# Substitutions in a minibinder for a Streptomyces dioxygenase

The target is a phytanoyl-CoA dioxygenase family protein from an unclassified Streptomyces.

Target sequence: MLEAHLRFEWAAHAVRAPGLLAAVQETIGEAVAVENTFLMIKWPGREFRVPWHQDGTNRRMQLDPARSVAAWLAITDATTANGCLQVNPGSHASGYLGNDREASSARRGRALRVQGMPNGPHDHGLWLPLDAGQACLMDVRLLHRSDSNTTAGARIGLNIRYVAPGAIRSSGVHSPSLYPLTGSSW

Starting binder: MFDFDDEDLTEEELREIREVQRIIERNRRFRRRIFDEGDIEIIDVFPNRRGGSPSISRKRYRRR

Computed backbone of the complex, before any changes:
């Protein structure tokens, strides 16, 4: 679910969590806004895999990796059994992959598949489990994925795209609406 | 990255949202860490400020 920070007071508060915001500011500077948020839910017993993807690119825009960072905030415990993140170590150094076309076989789904990734039985990465209330920060070019939840409890996370001024590189005539958090007037 | 157009919430999505709200209300550890506690662990996955070498670092950020 996109725009969770505009829909729910708990999400609007969470993107401002002092520890998370401090870590974001250390990464991209003091002036910070939210470009978007996505509520990521894996219900028990439902098939739901998120393919390898990069957070900083979609069909409308691309984020400058020097002026942006992605956060994934665990609302519930995220474990290897319930679909925690997997990251491809060092993949951010290769830049954006497949950024000139939509790469998703799930066009109606929530994620775009990156073209050119190895696909097969070895399509796994470094597991990144998180306890509820912990977060990770990722370069917006970092390839990451997650498997289905095979446990009896829901797995819930909040994906957050934080930006500094000048981070958005869009080819359209419209600028996305930002949700300012700190710094000068936006 | 998820690629969304502008979308209104479906009835099923609204039902799921209410269940998420109940889960959050029950999860005192999440609520305490995000809203009250100052000891939040952040995992910085391959910081990009210097480029080059892949690394994972763990940092603890305290609420003031």
């Amino acid at each position: 679910m996109l725009e969770a920070h505009l829909r729910f007071e708990w999400a609007a508060h969470a993107v401002r969590a002092p520890g998370l915001l401090a870590a974001v500011q250390e990464t991209i500077g003091e002036a910070v806004a939210v470009e978007n948020t996505f509520l990521m839910i894996k219900w028990p017993g439902r098939e739901f895999r998120v393919p390898w993807h990069q957070d900083g690119t979609n069909r409308r825009m691309q984020l400058d990796p020097a002026r942006s960072v992605a956060a994934w905030l665990a609302i519930t415990d995220a474990t290897t059994a319930n679909g925690c993140l997997q990251v491809n170590p060092g993949s951010h150094a290769s830049g954006y992959l497949g950024n000139d076309r939509e790469a998703s076989s799930a066009r109606r789904g929530r994620a775009l598949r990156v073209q050119g990734m190895p696909n097969g039985p070895h399509d796994h990465g470094l597991w990144l489990p998180l306890d509820a209330g912990q977060a990770c920060l990722m370069d917006v070019r970092l390839l990451h994925r997650s498997d289905s939840n095979t446990t009896a409890g829901a797995r819930i996370g909040l994906n957050i795209r934080y930006v500094a001024p000048g981070a958005i590189r869009s080819s359209g005539v419209h600028s996305p609406s930002l949700y300012p958090l700190t710094g000068s007037s936006w | 990255m998820f690629d969304f157009d502008d979308e209104d919430l479906t009835e099923e999505e609204l039902r799921e949202i209410r269940e998420v709200q109940r889960i959050i209300e029950r999860n005192r550890r999440f609520r305490r860490r995000i809203f009250d506690e100052g000891d939040i662990e952040i995992i910085d996955v391959f910081p990009n400020r210097r480029g080059g070498s892949p690394s994972i670092s763990r940092k603890r950020y305290r609420r003031r």

Every structure and every change in binding described here comes from computation, with nothing measured at the bench.

## Trial 1: valine 20 to isoleucine, isoleucine 42 to leucine

The binder's Val20, in its first helix, rests against target Leu39, Ile41, Trp43 and Ile156. Its Ile42, in the first strand, meets target Leu20, Ala23 and Leu137. Could these substitutions cost the binder some grip?

Yes, the predicted grip loosens, so the starting design remains the reference, the best so far. Ile20 keeps the same partners, while Leu42 trades target Leu20 for Ala135. The larger Ile20 may crowd its site, but neither substitution is isolated.

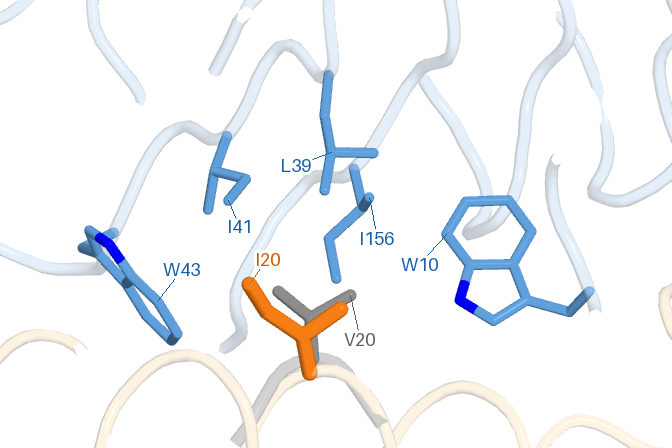
Valine 20 to isoleucine, with the old side chain gray, the new one orange, and target Leu39, Ile41, Trp43 and Ile156 blue. These views use one predicted model apiece and draw its polar contacts as dashes; a bond that most other predictions lack is treated as absent in the text.

## Trial 2: glutamate 19 to glutamine, arginine 33 to glutamate

In the binder's first helix, Glu19 leans on target Trp43. In its second, Arg33 hydrogen-bonds to the backbone of target Ala132 and touches Gly133. Is this pair likely to harm binding?

Yes, it is predicted to be harmful. The Trp43 and Gly133 contacts survive, but the hydrogen bond goes. Glutamate cannot donate to a backbone carbonyl as arginine can, which may explain the decline.

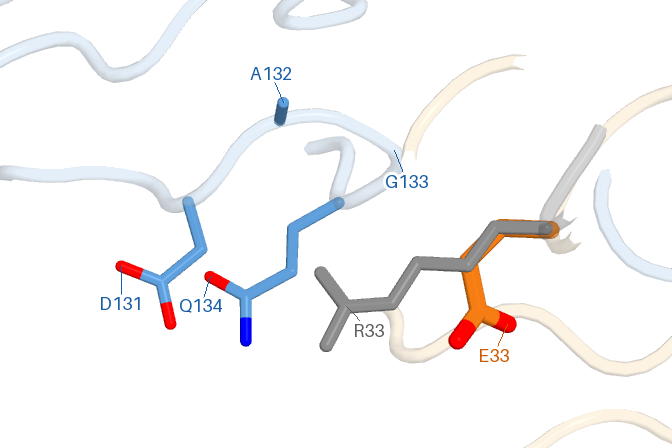
Arginine 33 to glutamate, beside target Ala132 and Gly133.

## Trial 3: aspartate 3 to leucine, glutamine 21 to valine

Asp3, in the binder's opening loop, forms a salt bridge with target Arg59 and touches Leu112. First-helix Gln21 grazes target Trp10. Is this variant an upgrade or a downgrade?

A large predicted downgrade. The binder can no longer be placed reliably, so contacts offer no explanation. Valine's poor fit in helices could contribute.

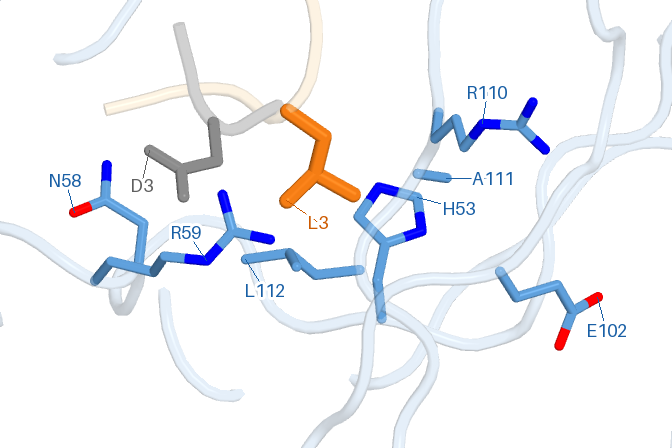
Aspartate 3 to leucine, with target Arg59, Arg110 and Leu112.

## Trial 4: glutamate 16 to leucine, arginine 29 to leucine

The binder's first-helix Glu16 hydrogen-bonds to target Trp43 and pairs with Arg46. Its second-helix Arg29 pairs with target Asp77. Does the version with both leucines bind better than the reference?

No, it is predicted to be a far poorer binder, with no dependable placement. Leucine can form neither salt bridge, suggesting that at least one of these charged positions matters.

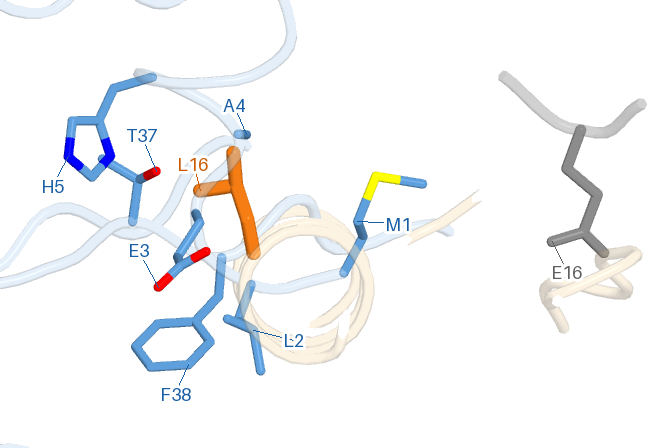
Glutamate 16 to leucine, with the variant laid onto the earlier pose and target Met1, Leu2 and Phe38 drawn.

## Trial 5: isoleucine 17 to phenylalanine

Ile17, in the binder's first helix, touches target Met1 and Phe8. Could an aromatic ring here weaken the grip?

No, the modelled grip stays about as before, and the reference stands. Phe17 keeps both partners and reaches target Arg7, while binder Phe30 loses target Ala74. There seems to be room for a ring but little reward.

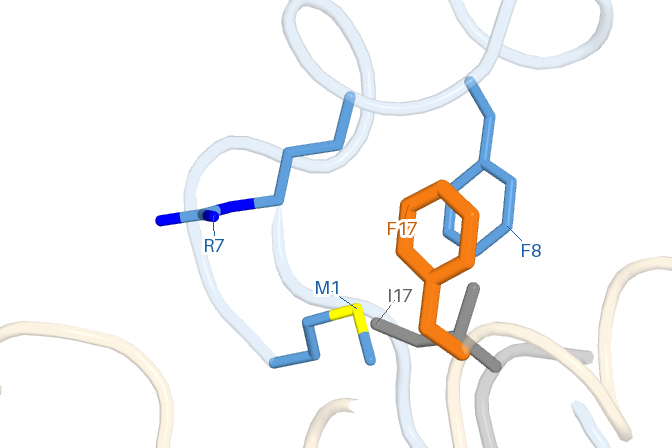
Isoleucine 17 to phenylalanine, beside target Met1, Arg7 and Phe8.

## Trial 6: glutamate 41 to aspartate, phenylalanine 46 to glycine

The binder's first-strand Glu41 hydrogen-bonds to target Gln134 and pairs backbones with Ala135. Phe46, in the following loop, lies against target Pro89, His92 and Leu142. Is trimming both likely to hurt?

No, it is predicted to help, and this becomes the reference. Asp41 keeps the same interactions, Gly46 only brushes His92, and binder Tyr61 gains packing against target Glu26. The contacts do not clearly explain the gain, though glycine may let the loop relax.

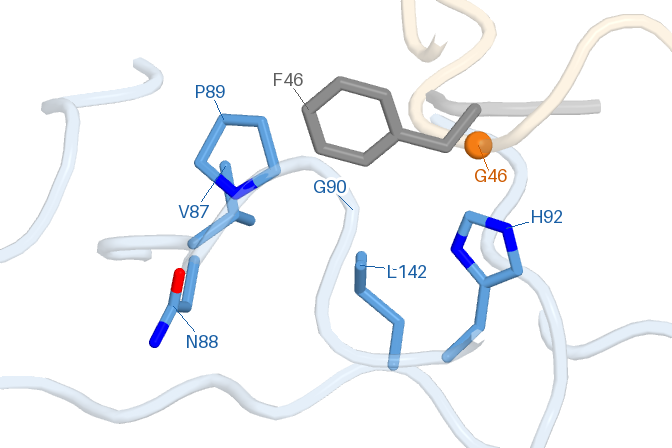
Phenylalanine 46 to glycine, with target Pro89, His92 and Leu142.

## Trial 7: glutamate 12 to isoleucine, phenylalanine 30 to leucine

The binder's first-helix Glu12 forms a salt bridge with target Arg46. Its second-helix Phe30 covers target Leu73, Ala74 and Ile75. Should we expect an upgrade or a downgrade?

A steep downgrade, by prediction. Ile12 loses the bridge, and Leu30 reaches only target Ile75 and Ala132. Binder Val20, Ile23 and Asn27 also lose contacts. The broad ring may help seat both helices, though the lost charge could contribute.

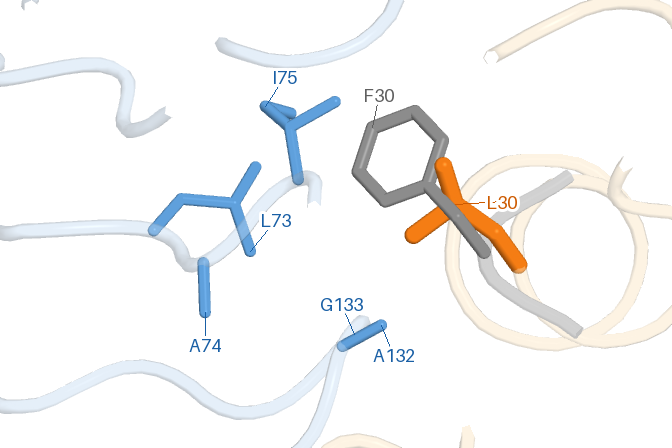
Phenylalanine 30 to leucine, with target Leu73, Ala74, Ile75 and Ala132.

## Trial 8: methionine 1 to leucine

In the current reference, the binder's terminal Met1 has no lasting contact with the target. Does leucine make a better binder?

No, the two are predicted to be on par, and methionine stays. Leu1 finds target Phe38, but a contact from a presumably mobile chain end may be worth little.

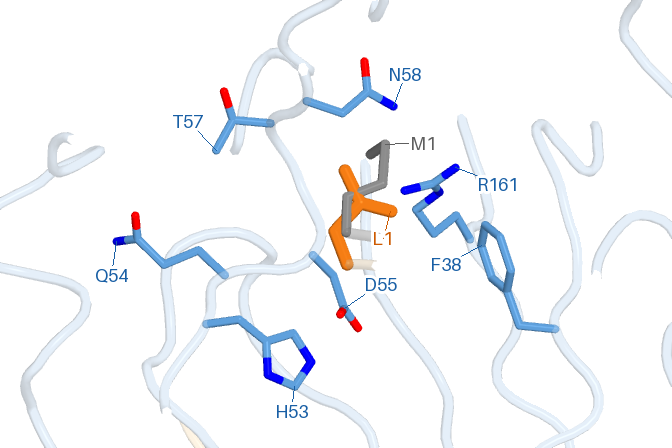
Methionine 1 to leucine, with target Phe38, Gln54 and Asp55.

## Trial 9: aspartate 44 to histidine, serine 55 to leucine

The binder's first-strand Asp44 just reaches target Leu137, while Ser55, in the loop between its strands, has no regular partner. Could these substitutions loosen its hold?

No, the predicted hold tightens, and both enter the reference. His44 lightly meets target Ala23, Glu26, Thr27 and Leu137. Leu55 settles on target Pro89 and Gly90, although its binder neighbours Pro54 and Ile56 give up contacts. Either the new nonpolar packing or the removal of a negative charge near Glu26 could be responsible.

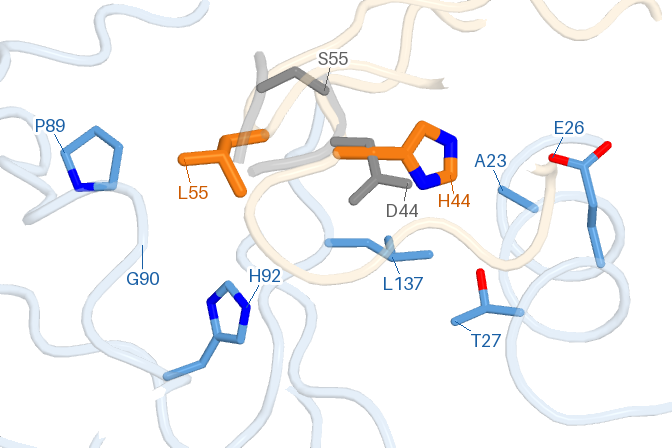
Serine 55 to leucine and aspartate 44 to histidine, with target Glu26, Pro89, Gly90 and Leu137.

## Trial 10: isoleucine 42 to leucine, isoleucine 56 to valine

Binder Ile42 now touches target Ala23, Ala135 and Leu137, and second-strand Ile56 touches target Pro89. Are these substitutions likely to be harmful?

No, they are predicted to be neutral, and neither is kept. Leu42 exchanges Ala23 for target Cys136, Val56 retains Pro89, and binder Asp41 loses its hydrogen bond to target Gln134. Leucine seems tolerable here, which casts suspicion on Ile20 in the first trial.

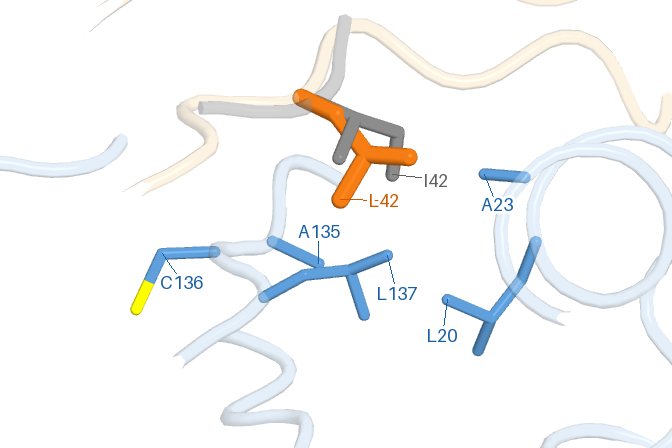
Isoleucine 42 to leucine, among target Ala23, Ala135, Cys136 and Leu137.

## Trial 11: phenylalanine 2 to tyrosine, glutamate 12 to asparagine

Phe2, in the binder's opening loop, nestles among target Met40, Val50, Gly109, Arg110 and Ala111. Binder Glu12 pairs with target Arg46. Is this a step up or down?

Neither; the prediction is a sideways move, leaving the reference unchanged. Tyr2 keeps only Val50, and Asn12 has no stable partner. The salt bridge appears dispensable, making the loss of Phe30 the likelier problem in trial 7.

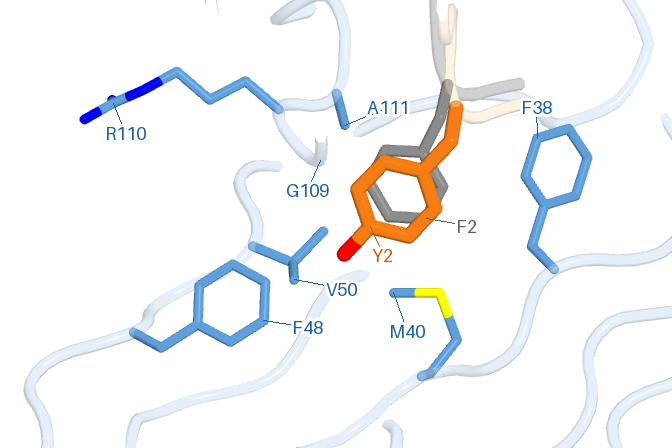
Phenylalanine 2 to tyrosine, with target Met40, Val50 and Arg110.

## Trial 12: phenylalanine 4 to valine, tyrosine 61 to glutamate

The binder's opening-loop Phe4 touches target Leu2, Phe38 and Gly109. Its second-strand Tyr61 lies across target Gly19, Ala22, Ala23 and Glu26, hydrogen-bonding to the last. Does this version outdo the reference?

No, it is computed to bind more poorly. Val4 keeps the same partners, but Glu61 packs only against Gly19 and Ala23 and brings its negative charge near Glu26. Losing the tyrosine's ring and hydroxyl is a plausible cause, perhaps compounded by repulsion.

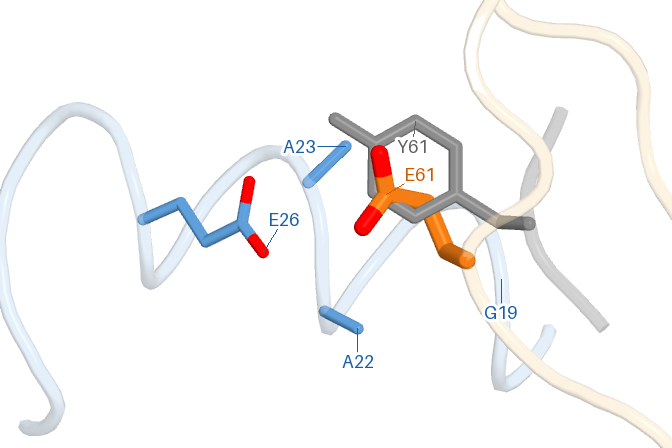
Tyrosine 61 to glutamate, beside target Gly19, Ala22, Ala23 and Glu26.

## Trial 13: aspartate 3 to serine, phenylalanine 4 to glutamate

Binder Asp3 engages target Arg59, Leu112 and the Arg110 backbone, while Phe4 rests on target Leu2, Phe38 and Gly109. Could replacing both cost some grip?

No, the predicted grip is much the same, and the reference stays. Neither new residue holds a contact, and binder Met1 lets go of target Gln54, Asp55 and Gly56. This end of the chain apparently contributes little, so the lost Asp3 salt bridge alone is unlikely to explain trial 3.

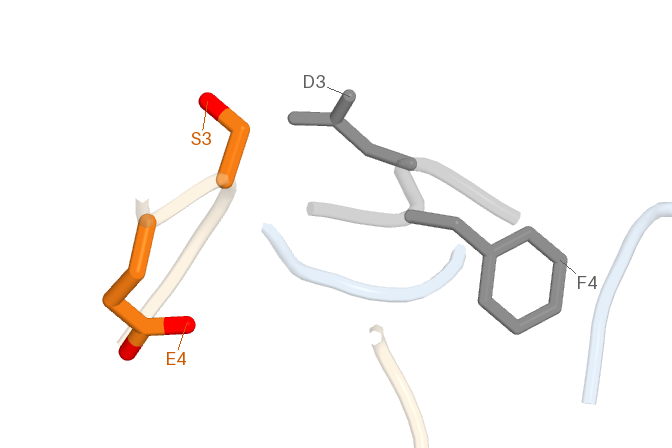
Phenylalanine 4 to glutamate and aspartate 3 to serine, with the old binder laid onto the new pose and no target residue near enough to draw.

## Trial 14: tyrosine 61 to leucine

Binder Tyr61, as we saw, spans the target helix from Gly19 to Glu26. Is an uncharged leucine likely to do harm?

Yes, harm is predicted. Leu61 makes no consistent contact, and binder Ile42 loses target Ala135. This lone substitution suggests that losing the tyrosine's packing and hydrogen bond is costly even without charge repulsion.

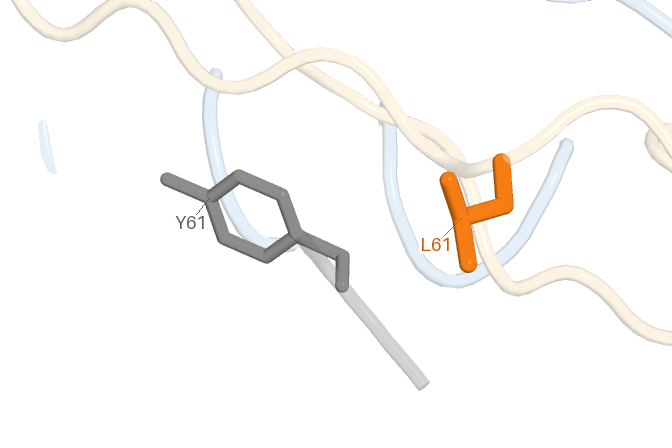
Tyrosine 61 to leucine, with the old binder laid onto the new pose and no target residue within drawing range.

## Trial 15: phenylalanine 4 to glutamate, arginine 49 to proline

Binder Phe4 meets target Leu2, Phe38 and Gly109. Arg49, between the binder's strands, hydrogen-bonds to the backbone of target Glu26 and Thr27 and touches Thr27 and Ile28. Upgrade or downgrade?

Neither, in the prediction, so the pair is left behind. Glu4 skims target Met1 and Leu2, and Pro49 has no settled partner. Both loop positions seem to be peripheral.

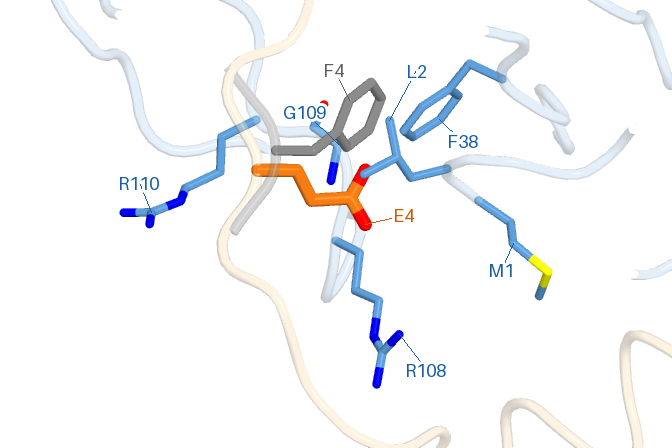
Phenylalanine 4 to glutamate, with target Met1, Leu2, Phe38 and Gly109.

## Trial 16: isoleucine 42 to valine, proline 47 to glutamate

Binder Ile42 sits against target Ala23, Ala135 and Leu137, and Pro47, in the next loop, against target His92 and Asp139. Is this variant the better binder?

No, it is predicted to match the reference, which stays. Val42 retains Ala23 and Leu137, Glu47 finds no firm contact, and binder Asp3 loses its salt bridge. A smaller aliphatic side chain seems sufficient at position 42.

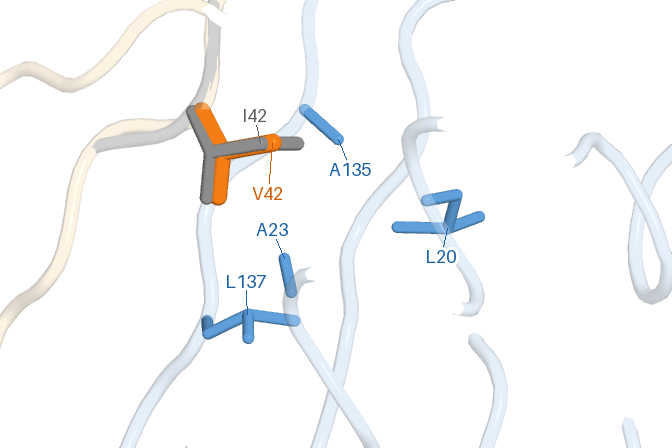
Isoleucine 42 to valine, with target Ala23, Ala135 and Leu137.

## Trial 17: leucine 9 to tyrosine

Leu9, in the loop before the binder's first helix, only grazes target Arg7 and Arg108. Could tyrosine weaken the hold?

No, the computed hold is about the same, and leucine remains. Tyr9 lies against both arginines and hydrogen-bonds to Arg7. Competition from water may limit what those interactions are worth.

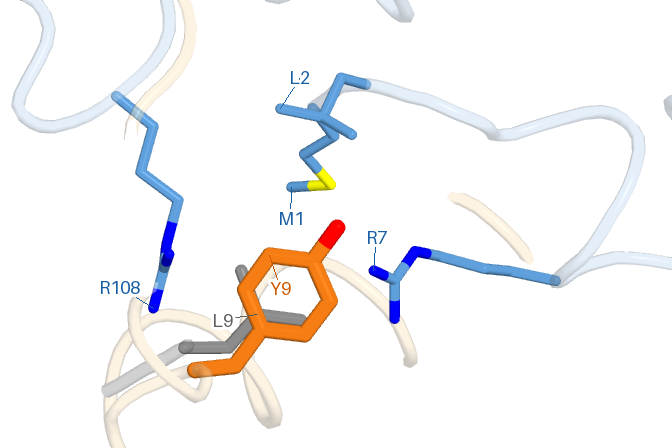
Leucine 9 to tyrosine, beside target Arg7 and Arg108.

## Trial 18: isoleucine 40 to valine

Ile40, in the binder's first strand, touches target Gly19. Is shortening it likely to harm binding?

No, a benefit is predicted, and this becomes the reference. Val40 touches both Gly19 and target Leu20. Binder Gly38 gains a backbone hydrogen bond with Gly19, and binder Phe35 reaches target Ala14. Valine may let this segment sit closer while keeping the branching that suits a strand.

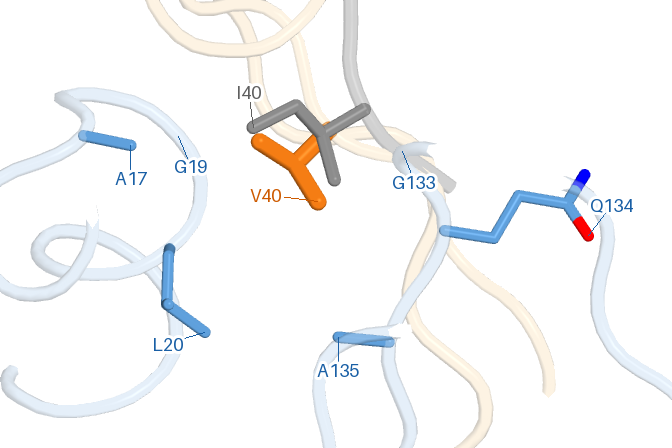
Isoleucine 40 to valine, with target Ala17, Gly19 and Leu20.

## The resulting design

The best design carries isoleucine 40 to valine, glutamate 41 to aspartate, aspartate 44 to histidine, phenylalanine 46 to glycine and serine 55 to leucine. It is predicted to bind far better than the starting design, with a confidently modelled interface.

Final sequence: MFDFDDEDLTEEELREIREVQRIIERNRRFRRRIFDEGDVDIIHVGPNRRGGSPLISRKRYRRR

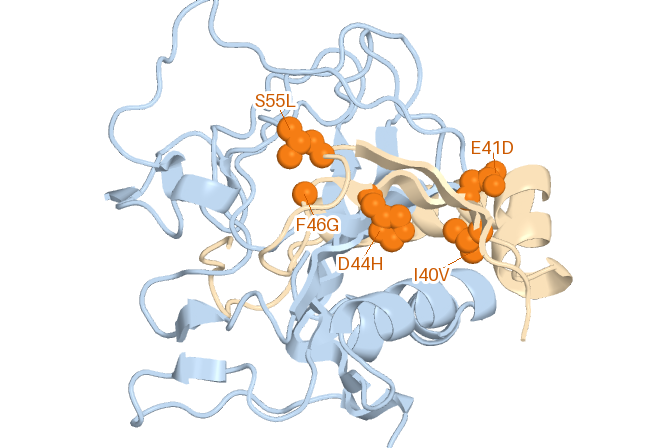
The whole final complex, with the target pale blue, the binder pale orange and the side chains that differ from the start as orange spheres.

## What does this target want from a binder?

The predictions favor a binder strand whose residues 41, 43 and 45 pair with the target's backbone from Ala135 to Asp139. Valine is preferred to isoleucine at binder position 40, while position 42 appears to accept either, or leucine. Asp41 with Gly46, and His44 with Leu55, are favored as pairs, with individual credit unresolved.

In the binder's helices, the predictions favor keeping compact Val20 against target Ile41 and Trp43, and aromatic Phe30 over target Leu73 to Ile75. They also favor acidic Glu16 facing target Arg46, basic Arg29 facing target Asp77, and Arg33 donating to the backbone of target Ala132, although all these preferences rest on paired substitutions. The evidence is more direct for the binder's Tyr61, whose ring covers a target helix and whose hydroxyl reaches Glu26.

The changes to avoid, by these predictions, are stripping or reversing those helical charges, replacing the rings at 30 and 61 with leucine, and probably placing an acid beside target Glu26. The binder's opening loop tolerates most substitutions tried, and adding contacts there brings no clear predicted gain.